# Shaping a minibinder against a winged helix-turn-helix protein

The target was a winged helix-turn-helix DNA-binding protein from Halobacteria, or possibly one domain of it: MRQRADWMSYPADDTILELLRDYGNLTPSAIESLGGPSKSWAQNRLPVLARYGMVGRIHRGLYYISTLGVGYLDEHVDATELSERDEPLGPEDRPEFVYVTDNDE

The starting design was an 87-residue minibinder: MRRRRRRRRVSTITLDEDISEDELLDYLEELHIFALAARKEGVDARIVLRRGNRILLEYRDGVIHLKSRDIEDEVRLFFANVRIILE

Predicted structure:
Amino acid sequence: MRQRADWMSYPADDTILELLRDYGNLTPSAIESLGGPSKSWAQNRLPVLARYGMVGRIHRGLYYISTLGVGYLDEHVDATELSERDEPLGPEDRPEFVYVTDNDE
Amino acid sequence: MRRRRRRRRVSTITLDEDISEDELLDYLEELHIFALAARKEGVDARIVLRRGNRILLEYRDGVIHLKSRDIEDEVRLFFANVRIILE
């Protein structure tokens, strides 16, 4: 069972993280289109997830899942142990596999 | 059970020559959602993005064939989990 924190919203936050893990970088509109929370609700939740380091923002409205977010989904990270970040995760914190292209080999 | 030929959903978008960066990003989001919807439904998707008569990218068989380096960074923002071949 995942260890949720009081600041999280169930099931919205779990669904958002799962979609980001499964489909890559997403906007609130894309999250809704994939069957997740409404665009409006995702717009409200993504900044909260970012404040606790579970997602990062690449561009206005476009988010990725962090290694902490994946760890939470996989039950390796206890969300009650997370604190709000003073410095948000940036593009450089994005998981590496999403930057690889076959013709750069 | 034998599969028939895949059904294909096709989207072709032609950009104006003077498109803004924000407008380009809006179109790339739309195309990304198109590809995601096709993936979710288990159908093949083909995308052609043009500017005038020039093809800037094609998406087919789950792969981006990028023919213009000018939009590479923007394409990688949305299609981050998609293999990109530079042509």

The site combined helical target residues (Y23, S29, A30, S33 and L34), the loop from G24 to T27, and a stretch of strand and loop from I58 to L62. From the binder's first helix, E29 hydrogen-bonded to target T27, while I33, L36, R39 and K40 met the helical patch. From its second helix, L77 and F78 reached target N25 and L62, respectively.

Every structure here was predicted, and every binding outcome was inferred from those predictions without any measurement. Each variant was made from, and compared with, the best design so far, called the template.

## The helical patch and the second helix with its flanking residues

A37V, in the binder's first helix, greatly improved predicted binding. Alanine had made no lasting contact, whereas valine rested against target S33, probably because its branched side chain filled space that a methyl group could not. Binder L77 also gained contact with target H59, and binder N81 formed a hydrogen bond to the backbone of target Y23. This variant became the template.

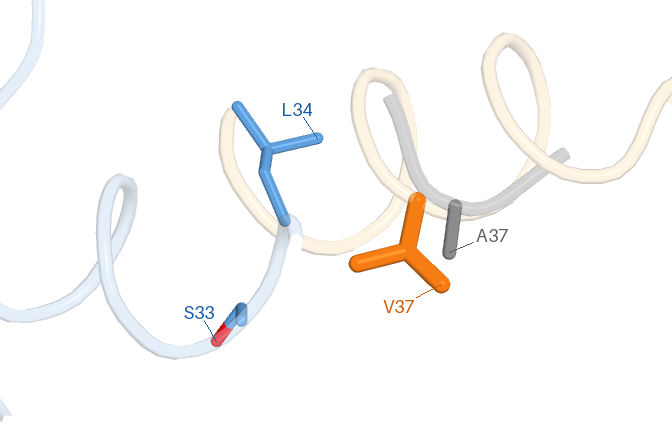
A37V beside target S33 and L34, with the old side chain in gray, the new one in orange and target residues in blue. The close-ups each come from a single predicted structure, whose polar contacts are dashed; the text follows the consensus of the predictions, so the two can differ.

Combining V37E, F78W, V82A and I84T sent computed binding sharply down. In the template, V37 had touched target S33 and F78 had touched target L62, while V82 in a loop and I84 in a strand had no regular partners. The variant could not be placed reliably on the target, and no single mutation could be blamed.

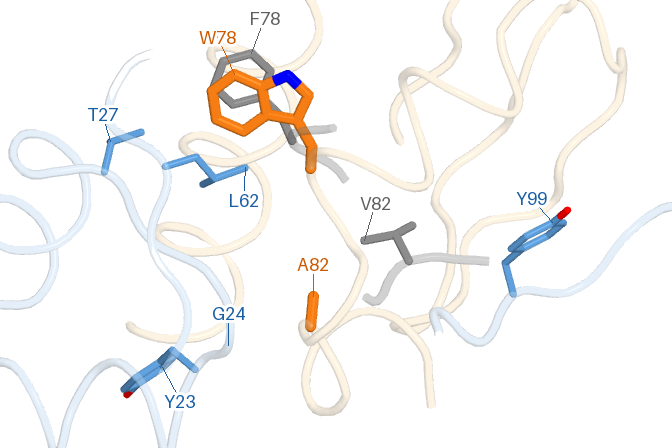
F78W and V82A with target Y23, G24, T27, L62 and Y99.

V82H alone came out far behind in the prediction. Unlike valine, the histidine leaned on target L62, and its backbone hydrogen-bonded to that of target N25. However, the binder shifted, separating its L77 from target H59 and breaking the bond from its N81 to target Y23. The new contacts may have come at the expense of a better overall fit.

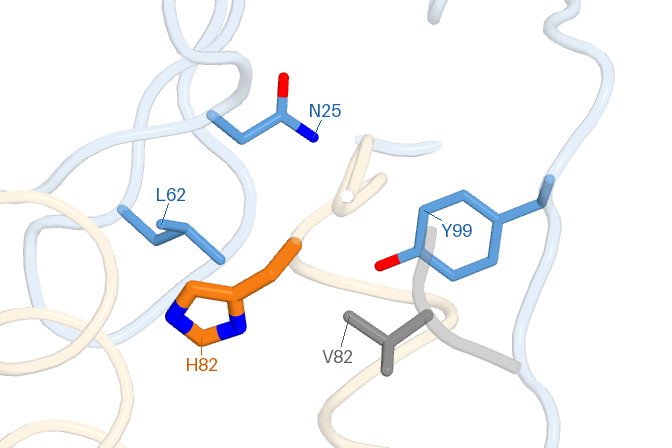
V82H near target N25, L62 and Y99, with the old binder laid onto the new pose.

The predicted effect of F78T, in the second helix, was strongly negative. The phenylalanine ring had lain against target L62, and with threonine no dependable binding arrangement emerged. A small polar side chain probably could not replace the broad hydrophobic surface that the ring offered to leucine.

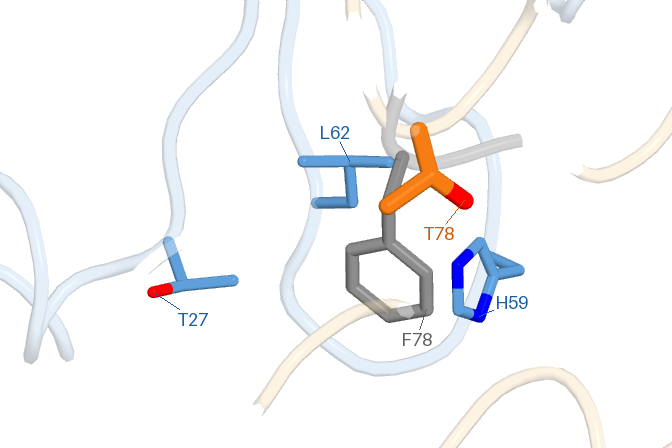
F78T with target T27, H59 and L62.

I84W, in a binder strand, greatly reduced predicted binding. Neither residue made a persistent target contact, yet binder R39 lost a hydrogen bond to the backbone of target D22, and binder L77 lost touch with target H59. The bulky ring may have disturbed the binder's own packing, but the contacts did not establish a cause.

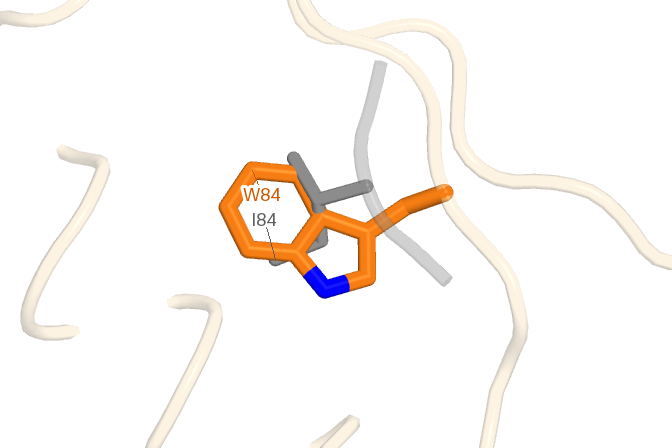
I84W, with no target residue close enough to be drawn.

## Along the first helix

E29L was expected to hurt binding badly. Glutamate had both nestled against target T27 and hydrogen-bonded to it, whereas the leucine variant had no convincing position on the target. Leucine's side chain cannot accept a hydrogen bond, which suggested that this spot needed more than hydrophobic contact.

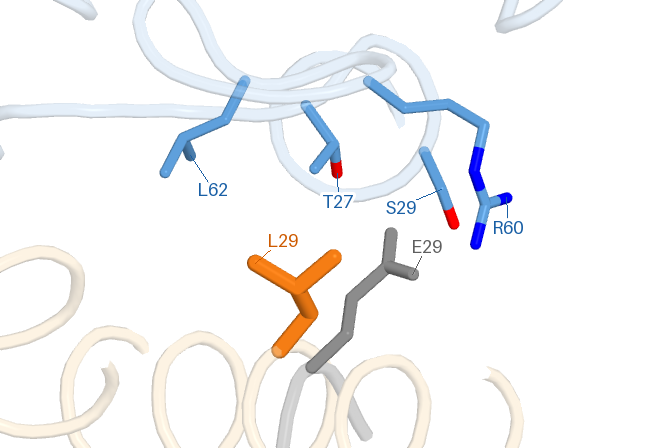
E29L among target T27, S29, R60 and L62.

With I33T, computed binding went down. Isoleucine had covered target S29 and A30, but threonine only grazed target A30 and S33, and the bond from binder N81 to target Y23 disappeared. Threonine keeps the branched shape but is shorter and more polar, so it probably fitted this helical surface less snugly.

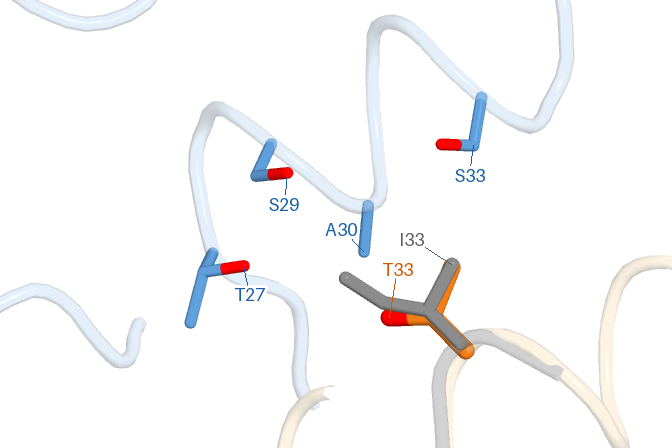
I33T facing target T27, S29, A30 and S33.

A variant carrying D22W, E29Y, L36I and K40L fell far behind in the prediction. Binder D22 had only brushed target R60, but E29 had bonded to target T27, and both L36 and K40 had lain against target Y23 and L34. The new complex was too uncertain to interpret, leaving each mutation's share unknown.

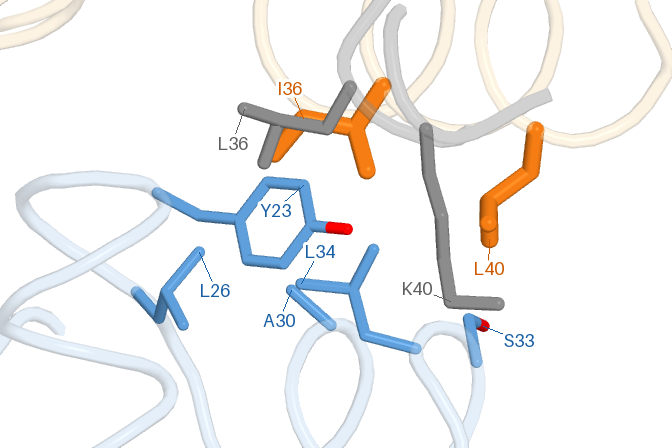
L36I and K40L with target Y23, L26, A30, S33 and L34.

K40Y lowered predicted binding by a large margin. Lysine had spanned target Y23 and L34, while tyrosine kept only the L34 contact. A flexible chain may have followed this surface more easily than a rigid ring.

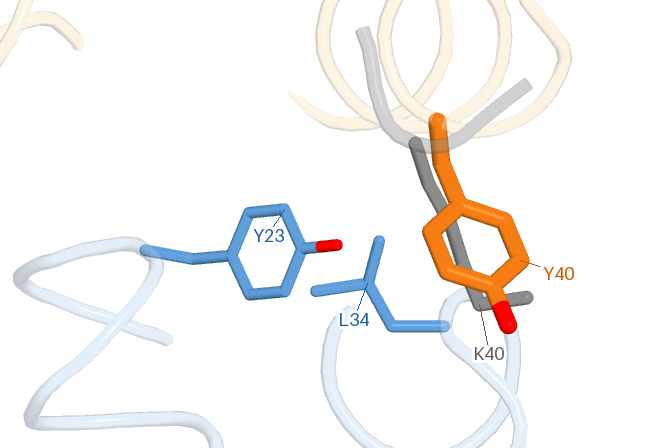
K40Y beside target Y23 and L34.

For E29T, the predicted effect was strongly negative. Threonine gave up glutamate's hydrogen bond and packing with target T27 and met target L62 instead, as the binder shifted. The links from binder R39 to target D22 and from binder L77 to target H59 were also lost. Polarity alone seemed insufficient without glutamate's reach or charge.

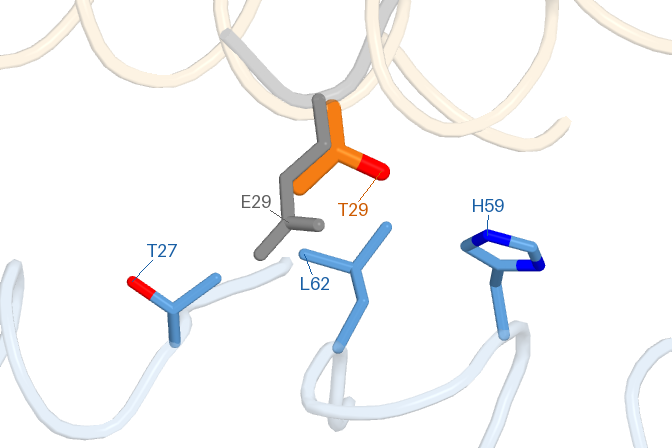
E29T near target T27, H59 and L62, with the old binder laid onto the new pose.

## Around target N25

Together, R51L, E74F, A80S and R83E improved predicted binding. In the loop after the second helix, A80 had only skimmed target N25, R94 and Y99. Serine, which adds a hydroxyl group, settled against target N25 and hydrogen-bonded to its backbone. The other mutated positions had no stable target contact in either the template or the variant.

Elsewhere, binder L36 gained contact with target L26, binder N81 traded its hydrogen bond to target Y23 for packing, and binder L77 left target H59. The serine was a plausible contributor, but it was never tested alone. All four mutations entered the template.

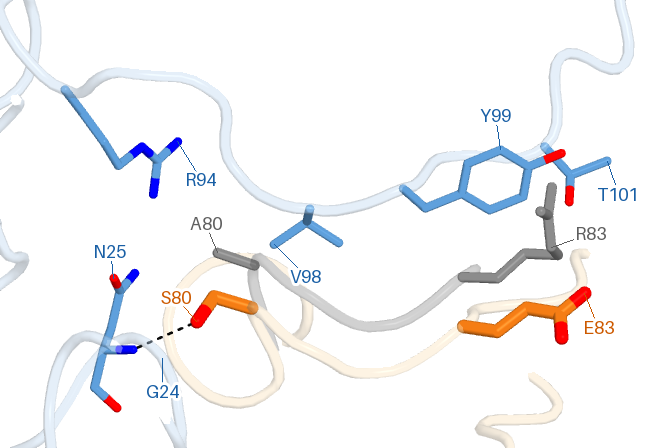
A80S and R83E with target G24, N25, R94, V98, Y99 and T101.

L77D, in the second helix, came out ahead in the prediction. Aspartate kept leucine's backbone hydrogen bond to target N25 and its contact with target I58, and added a hydrogen bond to target H59 and a salt bridge to target R94. Binder F78 also reached target H59, and binder N81 returned from packing against target Y23 to bonding with its backbone. A carboxylate apparently suited the nearby histidine and arginine better than a hydrocarbon did, and L77D was carried forward.

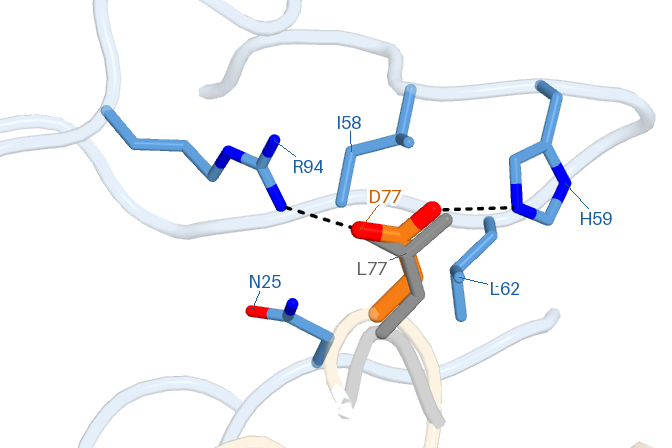
L77D among target N25, I58, H59, L62 and R94.

## Across the contact faces of both helices

Computed binding dropped steeply when D26L, E29L, R39E and K40R were combined. In the template, binder D26 had formed a salt bridge with target R60, E29 had bonded to target T27, and R39 and K40 had touched target Y23 and L34, respectively. No trustworthy complex emerged for the variant. E29L had been damaging alone in an earlier template, though the other mutations could also have contributed.

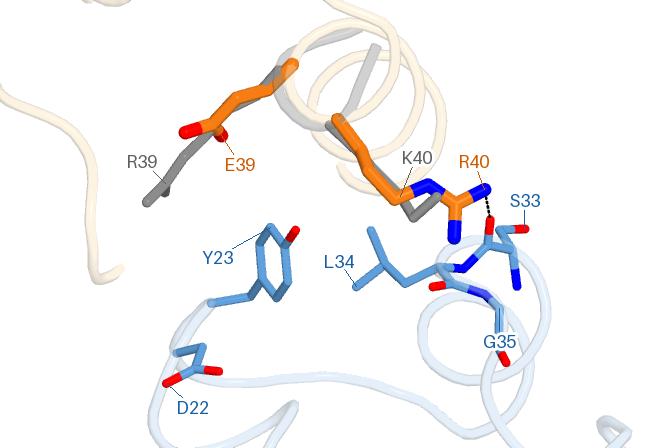
K40R and R39E with target D22, Y23, S33, L34 and G35.

H32S, in the first helix, left predicted binding essentially unchanged. Histidine had made only glancing contact with target N25 and L26, and serine made none that lasted. Binder L36 lost target L26 and binder N81 lost its bond to target Y23, suggesting that those contacts were dispensable here. The template kept H32.

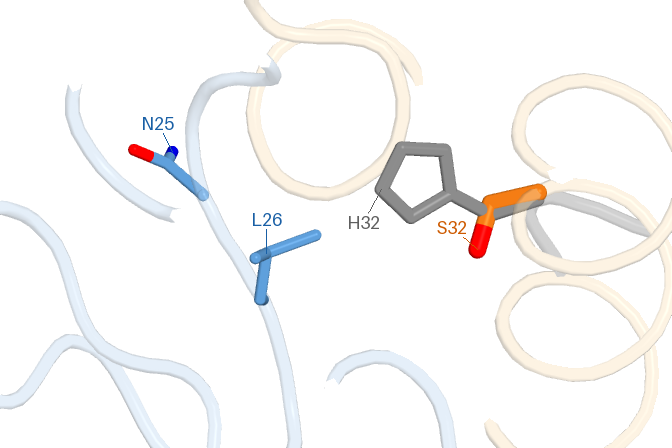
H32S beside target N25 and L26.

E29Y on its own reduced predicted binding. Tyrosine lay against target T27 and R60 and hydrogen-bonded to the R60 backbone, but the bond to T27 was gone. Other contacts rearranged: target H59 packed with binder F74 and D77 instead of F78, and binder D22 lost its backbone bond to target R60. As with leucine and threonine, the loss of glutamate's bond to target T27 offered a likely explanation.

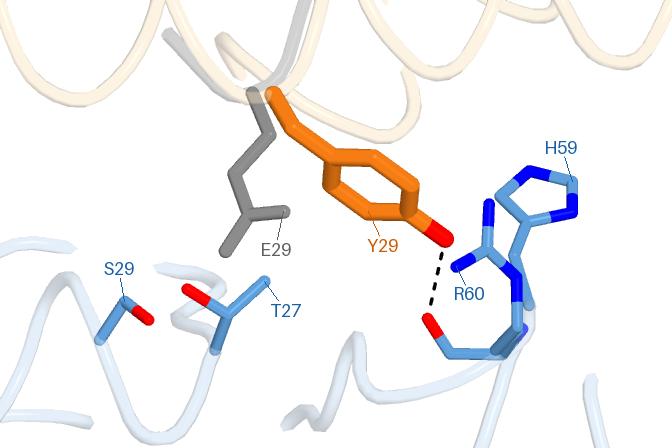
E29Y among target T27, S29, H59 and R60.

I33L was expected to hurt binding. Leucine retained isoleucine's contact with target A30 but lost target S29, and binder V37 came away from target S33. Since leucine and isoleucine are equal in size and similarly hydrophobic, the position of the branch probably mattered.

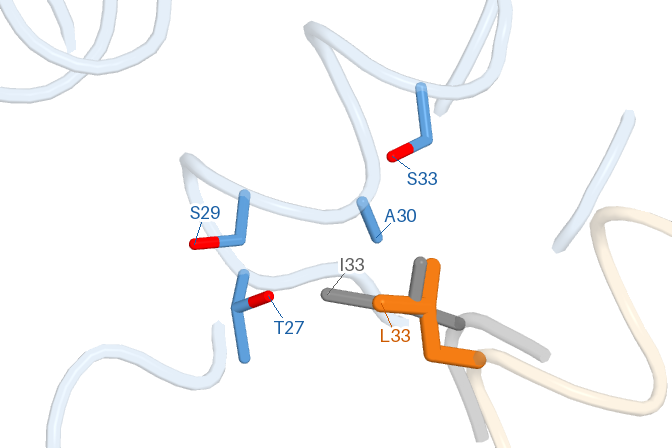
I33L facing target T27, S29, A30 and S33.

F78Q came out behind in the prediction. The ring had pressed against target H59 and L62, whereas glutamine made only faint contact with target N25, T27 and L62. Gains elsewhere, including binder L25 against target H59, did not compensate. Like F78T, this pointed to a need for a substantial nonpolar surface.

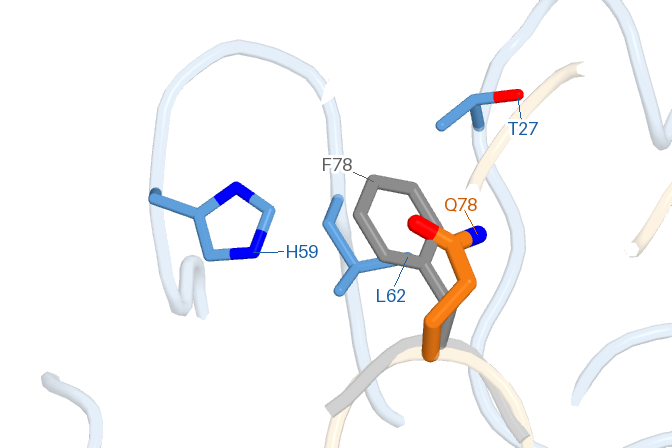
F78Q with target T27, H59 and L62.

The combination of R9E, Y27A, L36A and V82T greatly reduced predicted binding. Binder L36 had reached target Y23, L26 and L34, but alanine reached only L34. The other mutated positions had no sustained target contact before or after, and binder H32 gained a bond to the backbone of target N25. Lost hydrophobic packing was a reasonable suspect, although L36A was not isolated and effects on the binder's fold remained possible.

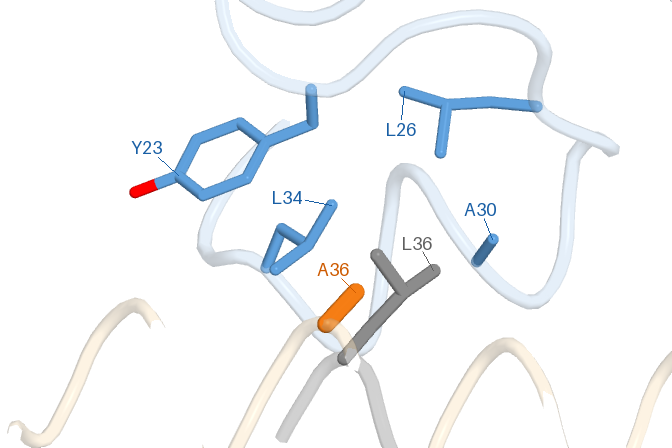
L36A facing target Y23, L26, A30 and L34.

## The whole interface

The best design carried A37V, R51L, E74F, L77D, A80S and R83E. Its interface was modelled with confidence, and its predicted binding was far better than that of the starting design.

Its sequence was: MRRRRRRRRVSTITLDEDISEDELLDYLEELHIFALVARKEGVDARIVLRLGNRILLEYRDGVIHLKSRDIEDFVRDFFSNVEIILE

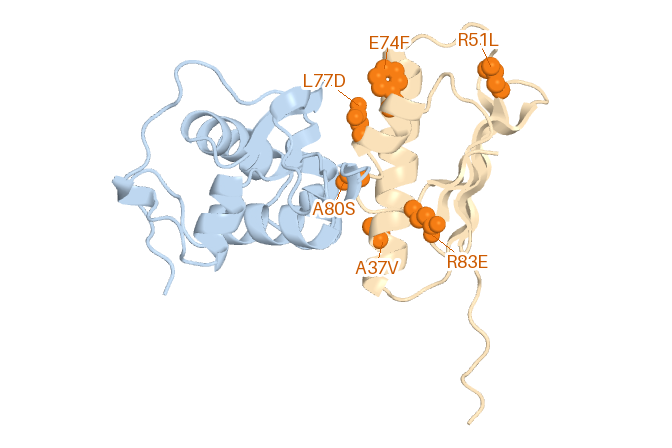
The final complex, with the target in pale blue, the binder in pale orange and side chains that differ from the start as orange spheres.

Along the binder's first helix, the predictions favored closely fitted hydrophobic side chains: isoleucine at 33 against target S29 and A30, valine at 37 against target S33 and, on less direct evidence, leucine at 36 against target Y23, L26 and L34. They also favored glutamate at 29, bonded to target T27, and lysine over tyrosine at 40. Binder D22 and D26 formed salt bridges with target R60, though neither was tested alone.

In and after the second helix, the predictions favored aspartate at 77 for target H59 and R94, phenylalanine at 78 for target H59 and L62, and possibly serine at 80 for the backbone of target N25. They argued against replacing binder E29, shortening or rebranching I33, and making F78 smaller and polar. Histidine at binder position 82 and tryptophan at 84 were also disfavored, even though the residues they replaced had no lasting contact with the target.